# Redesigning a minibinder against a PD-(D/E)XK endonuclease-like domain

The target is a PD-(D/E)XK endonuclease-like domain-containing protein from an unclassified Mycobacterium, and the sequence shown may be one domain of it. Many proteins of this superfamily are nucleases, enzymes that cut DNA or RNA. The binder is a minibinder of 69 residues. The structures and binding effects described here are plausible, but all were computed and none was measured.

Target sequence: MLGTAFHEWVQRYFQAEKLFDLDDLPGAMDADRDDRGELEELQNAFAVSPWAARTPIDVEVPFDMMLAGRVVRGRIDAVFADDDGGVTVLDWKTGEPPSTDEELRHNAVQLAVYRLAWARLHDRPVSSVRAAFHYVRSGRTVVPDGLPDEDALIALLAAQPGGEEVAQLSR

Starting binder sequence: GYFYIIIPMANGVLLLPMPDDDDMTEEDIEEVKEEFYEAFEELGFDVEELEDMSLEELQELTQEYIANQ

A model of the two together, with the target as the first chain:
Amino acid sequence: MLGTAFHEWVQRYFQAEKLFDLDDLPGAMDADRDDRGELEELQNAFAVSPWAARTPIDVEVPFDMMLAGRVVRGRIDAVFADDDGGVTVLDWKTGEPPSTDEELRHNAVQLAVYRLAWARLHDRPVSSVRAAFHYVRSGRTVVPDGLPDEDALIALLAAQPGGEEVAQLSR
Amino acid sequence: GYFYIIIPMANGVLLLPMPDDDDMTEEDIEEVKEEFYEAFEELGFDVEELEDMSLEELQELTQEYIANQ
């Protein structure tokens, strides 16, 4: 709910930055009253971030790719041009930054998927695509070291259970 | 952003990982729900009951159906 409203707002934020005064953004929330203050805090925090001052190449980028014989489907939040001609994929997080290396590793798979997806969509080497989380509340941008490469992602996907193994995973 | 892998089942569909609503727009959520609607309609489920369910509830329904086979 809160994260949903924030993502809708950010998409419109970049659209309005190109076209209109930001004070008049459409889709000002129908969020219930309890969420309005938290959403406003996220919006204000985002607006002062370095990413809010830039124009992305693209936002809300859909992808649909085959990896390890499986359909991997999703959406990338934003992509920005880098000075060297490559790009940085950004993922907006509305929660607190992770406090452990283990949490960072789990999140790294997400960025690795987005990095690979962008590289394939644009027929570019994966090495030209960087990826980061931006934790909106804290204003912290996190660039993980050593994202899983394609072979590591394939290994993870090949290990995924079929339907019969779902009951085993619930233990 | 979000991602998921579609795993078709004899009795539904399973998404891995389960996408988090906090990473998605309303349009995103509705698009992902379509994966479940198609699978469960073939099993004879009432689509109107499915439309009110969250993504998490739809995946739990798949898991329950698997467990009861």

The site on the target is mixed in character. One edge is a strand running from R70 to R75, with three arginines (R70, R73 and R75) among smaller residues. Beside it are a greasy patch that includes F63, V72 and V113, and the more polar Q110 and Y114. The target's first helix contributes G3, T4, H7 and E8, while D77, D91 and K93 add charge of both signs. L157, Q160 and P161 lie at another margin.

The starting binder laid its first strand, residues 2 to 6, along the arginine-rich strand. Its loop at residues 21 to 25 met the target's first helix, and acidic residues on its own first helix faced R73 and R75. In each section below, a variant is compared with the parent, meaning the best design up to that point.

## Y4W/D22I: first strand and loop

With Y4W in the first strand and D22I in the loop before helix 1, the variant was predicted to bind worse than the parent. W4 kept the backbone pairing with the target's R73 and lay against both R73 and G74. The larger change was in the loop. D22 had used its side chain to hydrogen-bond the backbone of G3, and its own backbone had bonded to H7. I22 lost both and rested on M1 instead, while the whole pose shifted. Isoleucine's side chain cannot hydrogen-bond, which may have contributed. The starting design remained the parent.

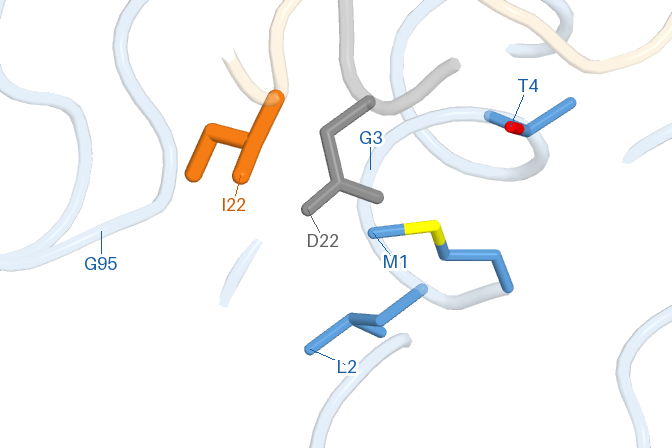
Close-up of D22I, with the old side chain in gray, the new one in orange and target residues M1, L2, G3, T4 and G95 in blue. These views use one predicted model apiece and draw its polar contacts as dashes; the text goes by what most predictions agree on, which may be fewer bonds.

## Y2F/L16I/Q63H: two strands and a helix

The next variant joined Y2F in the first strand to L16I in the second and Q63H in helix 3, and its predicted affinity decreased. F2 kept every contact listed for Y2: the backbone pairing with R75, the backbone hydrogen bond to Y114, and the contact with G74 and R75. I16 lost a slight touch on Q160, whereas H63 gained contact with P161. Elsewhere, F3 moved off Y114, and the loop lost bonds to G3 and T4. Phenylalanine lacks tyrosine's polar hydroxyl, a possible factor, but the three replacements were not separated. The parent did not change.

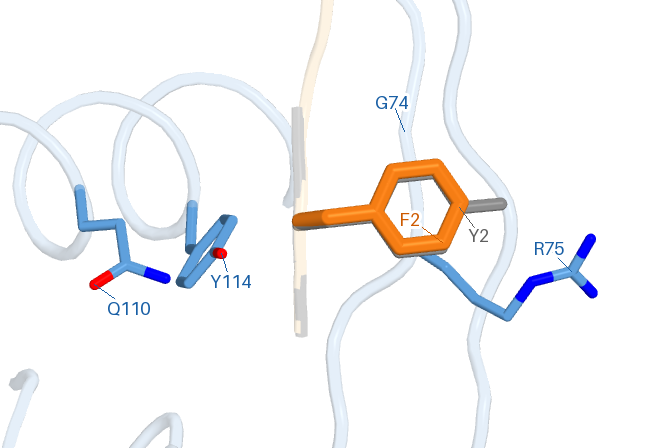
Close-up of Y2F, with target residues G74, R75, Q110 and Y114.

## D21E/I66L: loop and third helix

D21E lengthened an acidic side chain in the loop, and I66L exchanged one greasy residue for another in helix 3. This variant was predicted to bind better. E21 kept the backbone hydrogen bond to the target's T4 that D21 had made, and residue 66 had no steady contact with the target before or after. The contacts therefore do not explain the gain, and neither replacement can be credited alone. Both were carried forward in the new parent.

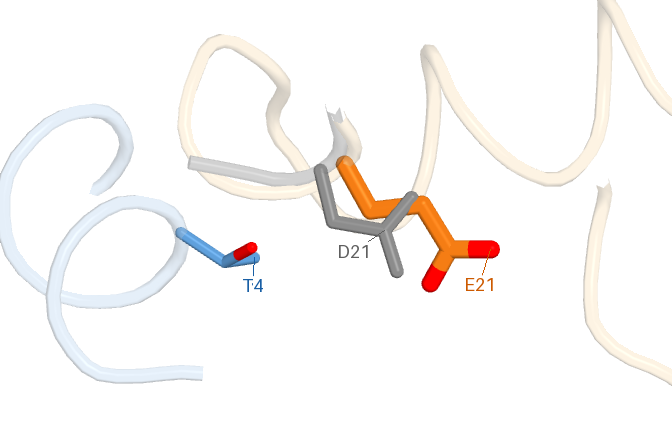
Close-up of D21E, with target residue T4.

## E21Q/I29V/E31F/E35R: loop and first helix

Here E21Q altered the loop, while I29V, E31F and E35R altered helix 1. The variant ranked lower than the parent. E31 had formed a salt bridge with R75, and E35 one with R73. In the new model the binder sat differently, and none of the four replaced residues held a steady contact with the target. Removing acids that faced arginines, and adding another arginine, probably made the charge match poorer. The parent still carried only D21E/I66L.

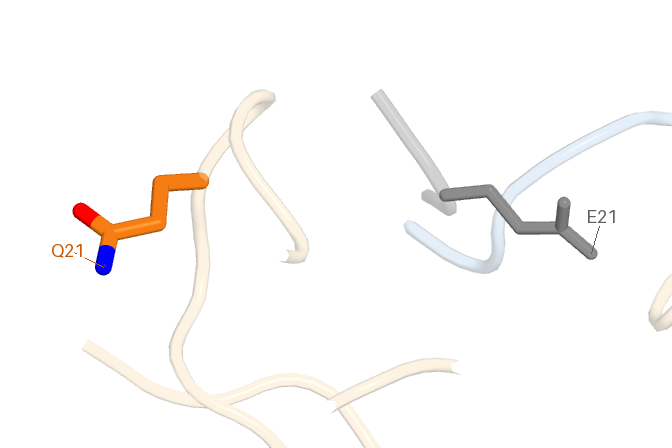
Close-up of E21Q, with the old binder laid onto the new pose and no target residue close enough to be drawn.

## Y2L/L16M: neighboring strands

Y2L removed the aromatic ring from the first strand, and L16M changed a greasy residue in the second. Together they were predicted to diminish binding greatly. In the parent, Y2 lay against G74 and R75 while its backbone bonded to R75 and Y114, and L16 rested on P161. The variant's placement could not be modelled with confidence, so its new contacts cannot be read. Loss of the ring beside R75 is a plausible reason, though L16M may have contributed. Neither replacement was kept.

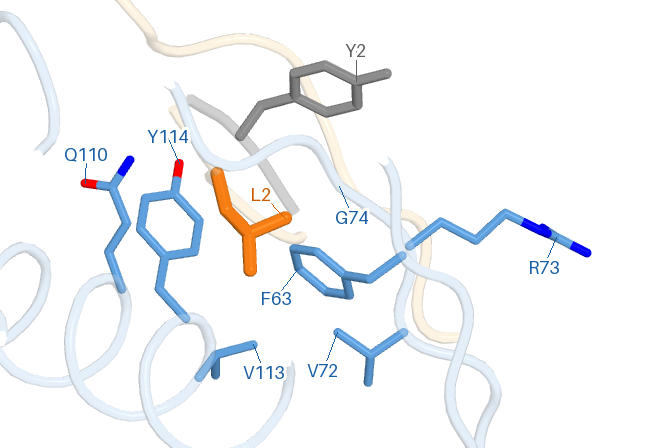
Close-up of Y2L, with target residues F63, V72, R73, G74, Q110, V113 and Y114.

## Y2H/D23Q: first strand and loop

Y2H put a smaller, more polar ring in the first strand, and D23Q took a negative charge out of the loop. The result was a much poorer predicted binder. Y2 had its usual contacts with G74, R75 and Y114, while D23 made only slight contact with H7, K93 and Q110 in this parent model. No reliable pose emerged for the variant. Glutamine is neutral, so lost attraction to K93 may be part of the reason, but the effect of Y2H cannot be separated from it. The parent stood.

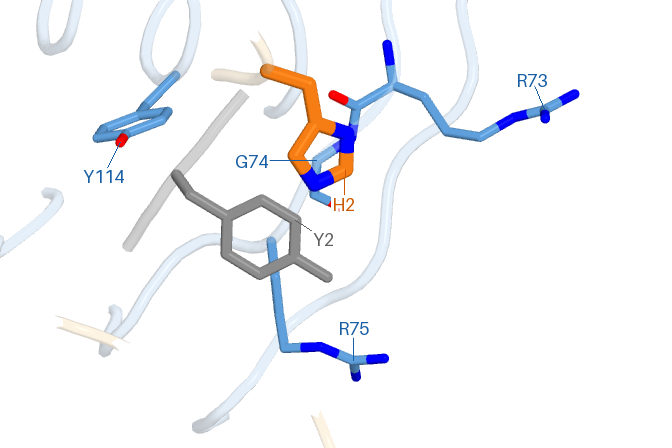
Close-up of Y2H, with the variant laid onto the earlier design's pose and target residues R73, G74, R75 and Y114.

## D22E/M24L/D28E: loop and first helix

D22E and M24L changed the loop, and D28E lengthened an acid in helix 1. Predicted affinity decreased sharply, even though many contacts survived. E22 lost D22's backbone bond to H7 but paired with the backbone of T4, and its side chain bonded to the backbones of L2 and G3. L24 kept the backbone bond to T4. E28 still formed a salt bridge with R75 and still lay near the like-charged E60. These contacts do not account for so large a drop, and the parent was retained.

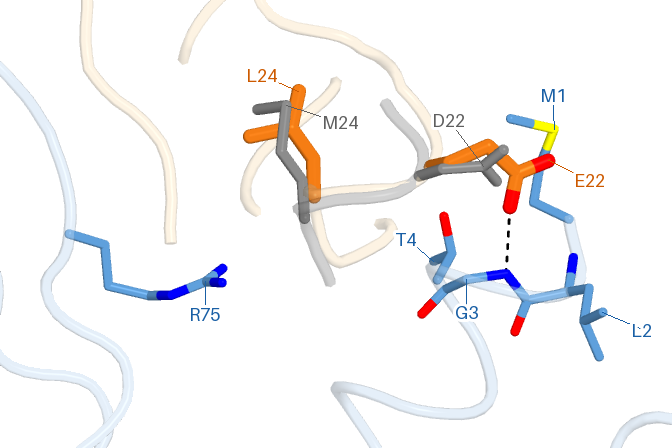
Close-up of D22E and M24L, with target residues M1, L2, G3, T4 and R75.

## I6E/P19T/Q59H: strand, loop and third helix

I6E placed an acid in the first strand, P19T a small polar residue in the loop after the second, and Q59H a ring in helix 3. This variant was a better predicted binder than the parent. E6 kept I6's backbone pairing with V71 and its contact there. T19 gained contact with Q110, while H59 stayed clear of the target. Nearby, F3 and I5 now reached V72. An acid close to R73 suits the charge of this strand and may have helped, though no salt bridge appeared in this model and the edits were not isolated. All three joined D21E/I66L in the new parent.

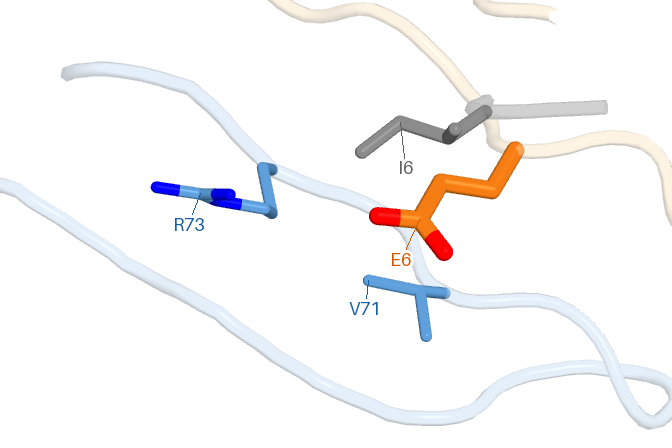
Close-up of I6E, with target residues V71 and R73.

## E27K/F36M: first helix

Both replacements were in helix 1: E27K reversed a charge, and F36M swapped an aromatic side chain for a flexible one. The variant ranked higher than the parent. E27 had only grazed the target's E8, and K27 made no steady contact. Position 36 did not touch the target in either model. Removing a negative charge near E8 may have eased repulsion, but F36M could equally have acted within the binder. Both entered the parent.

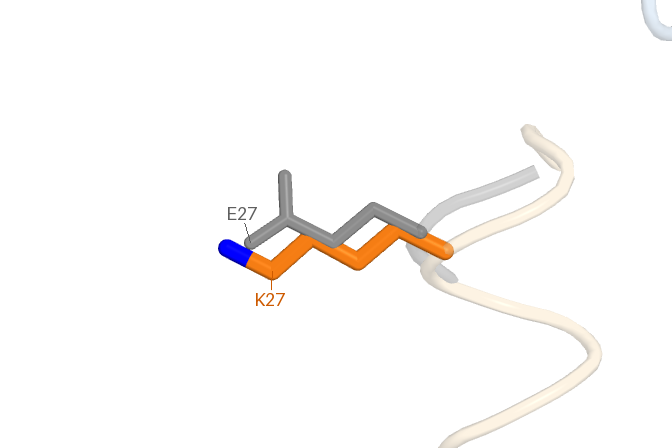
Close-up of E27K, with no target residue close enough to be drawn.

## I7V/L66I: first strand and third helix

I7V trimmed a greasy side chain at the far end of the first strand, and L66I returned position 66 to its starting residue. Predicted binding was essentially unchanged. I7 had rested on P161, whereas V7 only brushed R70. Position 66 lay against P161 with either residue. All the side chains involved were nonpolar and similar in size, which fits the small effect. The parent kept I7 and L66.

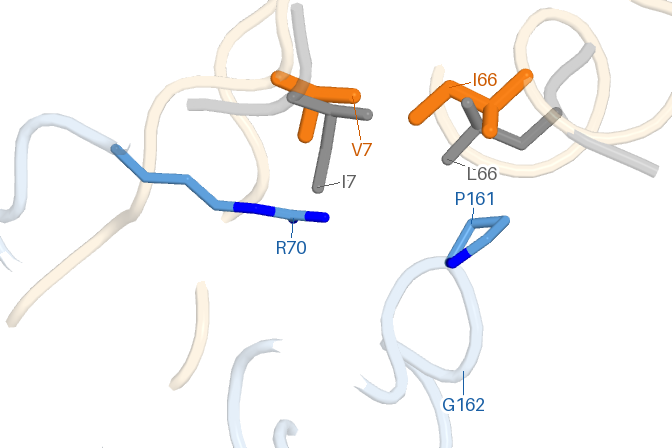
Close-up of I7V and L66I, with target residues R70, P161 and G162.

## P8N/P17I/M53Y/Q63I: mostly away from the target

P8N followed the first strand, P17I sat in the second, M53Y was in a loop and Q63I in helix 3. Together they were predicted to boost binding. P8 had lightly touched E165 and V166, and N8 lightly touched G69. The other three positions had no steady contact with the target before or after. The model even lost the salt bridge between E35 and R73, as well as a contact between E26 and E8. The interface thus offers no explanation, though effects on the binder's own fold are possible. All four were carried forward.

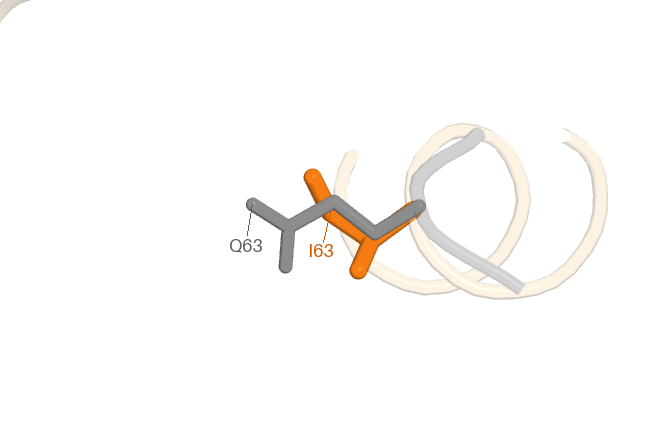
Close-up of Q63I, with no target residue close enough to be drawn.

## G1Y/I7V/D23V/L66V: strand end, loop and helix

G1Y added a large ring at the binder's first residue, I7V and L66V trimmed greasy side chains, and D23V removed a charge from the loop. The variant was predicted to bind far worse. In the parent, the backbone of G1 bonded to D77, D91, Q110 and Y114, and D23 formed a salt bridge with K93. The variant had no trustworthy pose. Uncharged valine cannot replace that salt bridge, which may have mattered, but the bulk of Y1 is another candidate. The parent was unchanged.

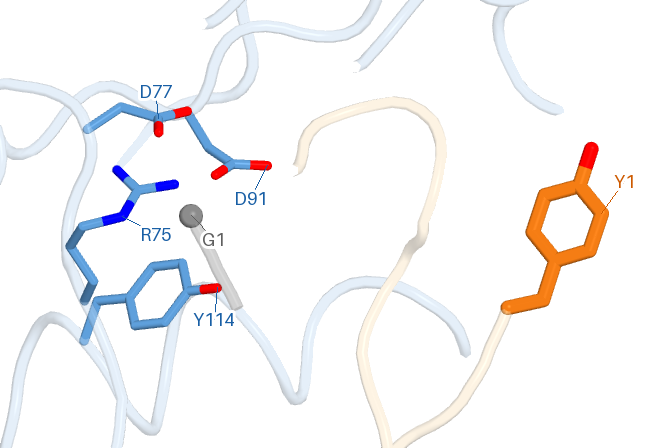
Close-up of G1Y, with the variant laid onto the earlier design's pose and target residues R75, D77, D91 and Y114.

## Y2L/L16F: neighboring strands

Y2L appeared again, now with L16F, which put a ring in the second strand. The variant ranked lower than the parent. L2 kept the backbone bonds to R75 and Y114 but lost Y2's side-chain contact with G74 and R75. F16 settled against P161. F3 moved off F63 and V72 and onto Y114, while E35 recovered its salt bridge with R73. Leucine has no aromatic ring to cover this part of the strand, a likely contributor to the decline. Y2 and L16 stayed in the parent.

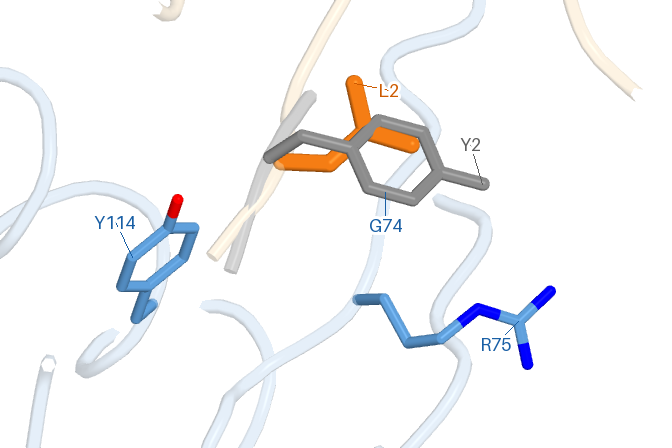
Close-up of Y2L, with target residues G74, R75 and Y114.

## I5L/E6D/M24G/E26D: strand, loop and first helix

I5L and E6D were conservative changes in the first strand, M24G stripped a side chain from the loop, and E26D shortened an acid at the start of helix 1. The variant was a far poorer predicted binder. L5 kept contact with V72, L157 and Q160 and added R70. D6 kept both the pairing with V71 and the salt bridge with R73. G24, however, lost the backbone bond to T4, and D26 exchanged a backbone bond to E8 for a hydrogen bond with T4. Glycine makes a loop more flexible, one possible reason. None of the four was adopted.

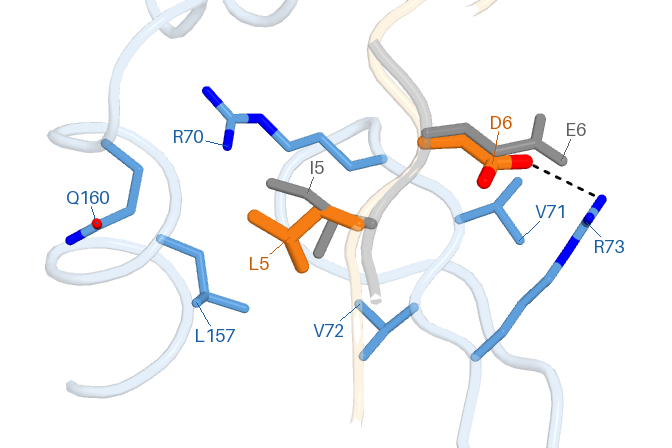
Close-up of I5L and E6D, with target residues R70, V71, V72, R73, L157 and Q160.

## I5K/D22S/D23R/T25D: charges in strand and loop

I5K brought a positive charge into the first strand, while D22S, D23R and T25D rewrote the charges of the loop. Predicted affinity fell steeply. I5 had lain against V72, L157 and Q160, D22 against G3, and T25 against H7 and E8, while D23 had its salt bridge with K93. The variant could not be placed reliably. The new charges seem poorly matched, with R23 facing K93 and D25 facing E8, although their separate effects are unknown. The parent was kept.

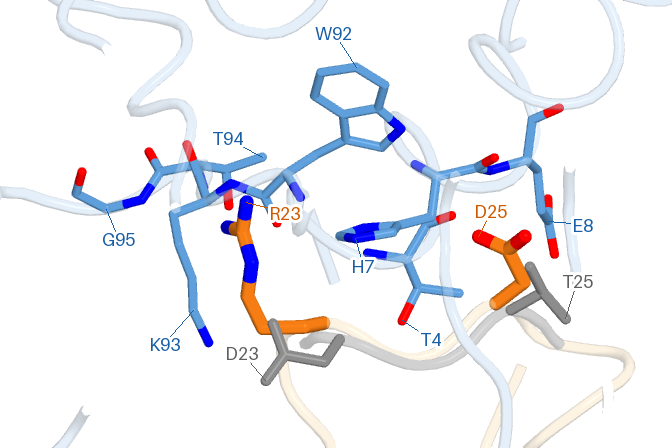
Close-up of D23R and T25D, with the variant laid onto the earlier design's pose and target residues T4, H7, E8, W92, K93, T94 and G95.

## N11K/I29V/A39S/E56D: scattered positions

N11K lay in a loop, I29V and A39S in helix 1, and E56D in helix 3. The variant was predicted to bind about as well as the parent. Residue 29 only grazed T4 with either side chain, and the other three positions had no steady contact with the target. The model did lose the backbone bond between M24 and T4, so that loss need not be costly by itself. The parent was not replaced.

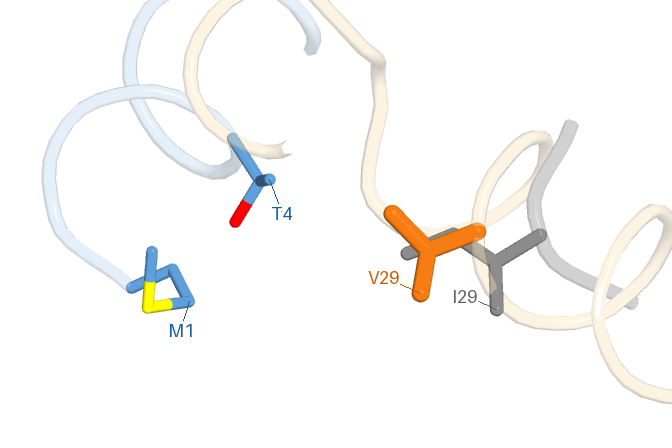
Close-up of I29V, with target residues M1 and T4.

## T19Q/M24N: two loop positions

T19Q lengthened a polar side chain, and M24N replaced a long nonpolar one with a shorter polar one. The variant was predicted to bind much worse. Q19 still lay against Q110. N24 lost the backbone bond to T4 and only skimmed G3, T4 and H7. G1 also lost its bond to Y114, and I5 its contact with V72. Methionine's nonpolar character may matter at position 24, but the edits were made together. The parent therefore remained in place.

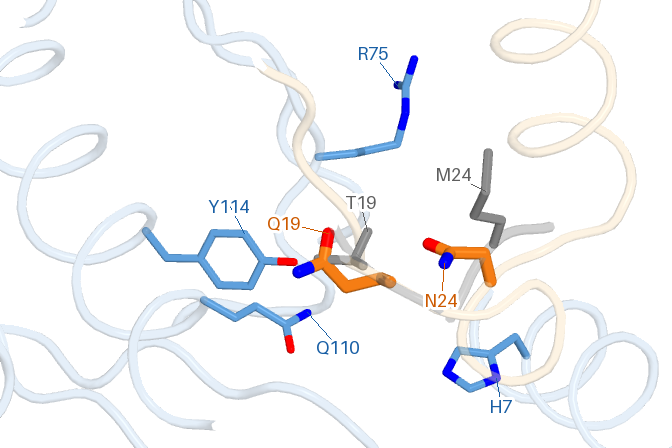
Close-up of M24N and T19Q, with target residues H7, R75, Q110 and Y114.

## The best design

The best design was the parent that had taken in P8N/P17I/M53Y/Q63I. It also carried D21E/I66L, I6E/P19T/Q59H and E27K/F36M, and was predicted to bind far better than the starting design.

Best binder sequence: GYFYIEINMANGVLLLIMTDEDDMTEKDIEEVKEEMYEAFEELGFDVEELEDYSLEELHELTIEYLANQ

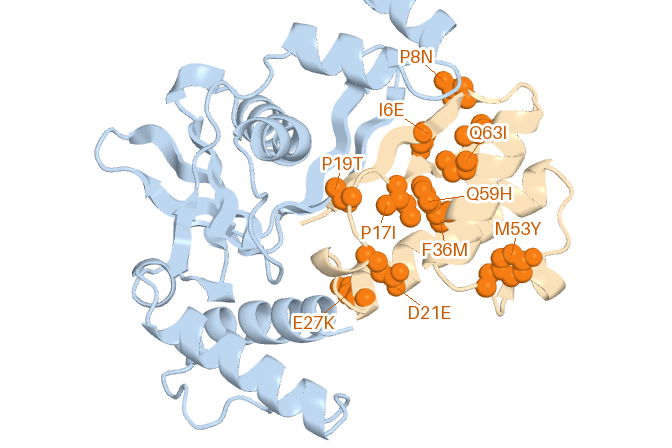
The whole final complex, with the target in pale blue, the binder in pale orange and the side chains that differ from the start as orange spheres.

## What this target wants from a binder

The predictions favor a binder strand that pairs with the target's strand from V71 to R75. Y2, Y4 and E6 supplied that backbone pairing, but pairing alone was not enough. At position 2 they favored tyrosine: phenylalanine, leucine and histidine all appeared in poorer variants, always with other edits. F3, set among F63, V72, Q110 and V113, was never replaced, so its importance is untested.

Position 5 faced V72 and L157, which suits a nonpolar side chain. A lysine there is best avoided, though the evidence came from a combined variant. At position 6 an acid suits nearby R73, and glutamate was part of an improved variant. Aspartate kept the same contacts, but its own effect remains unknown.

In the loop, the predictions favored keeping D22 near G3 and H7, D23 opposite K93, and M24 beside T4. Every variant that changed one of them ranked lower, but never through a single edit. Neutral or positive residues at position 23 look unwise, as does an added acid at position 25 near E8. On helix 1, acids facing R73 and R75 make chemical sense, yet the bridge from E35 came and went without tracking the predicted ranking.

Finally, several gains came with changes that hardly touched the target. The predictions favor leaving the strand and loop contacts intact while exploring such outlying positions, with each replacement tested alone before it is given credit.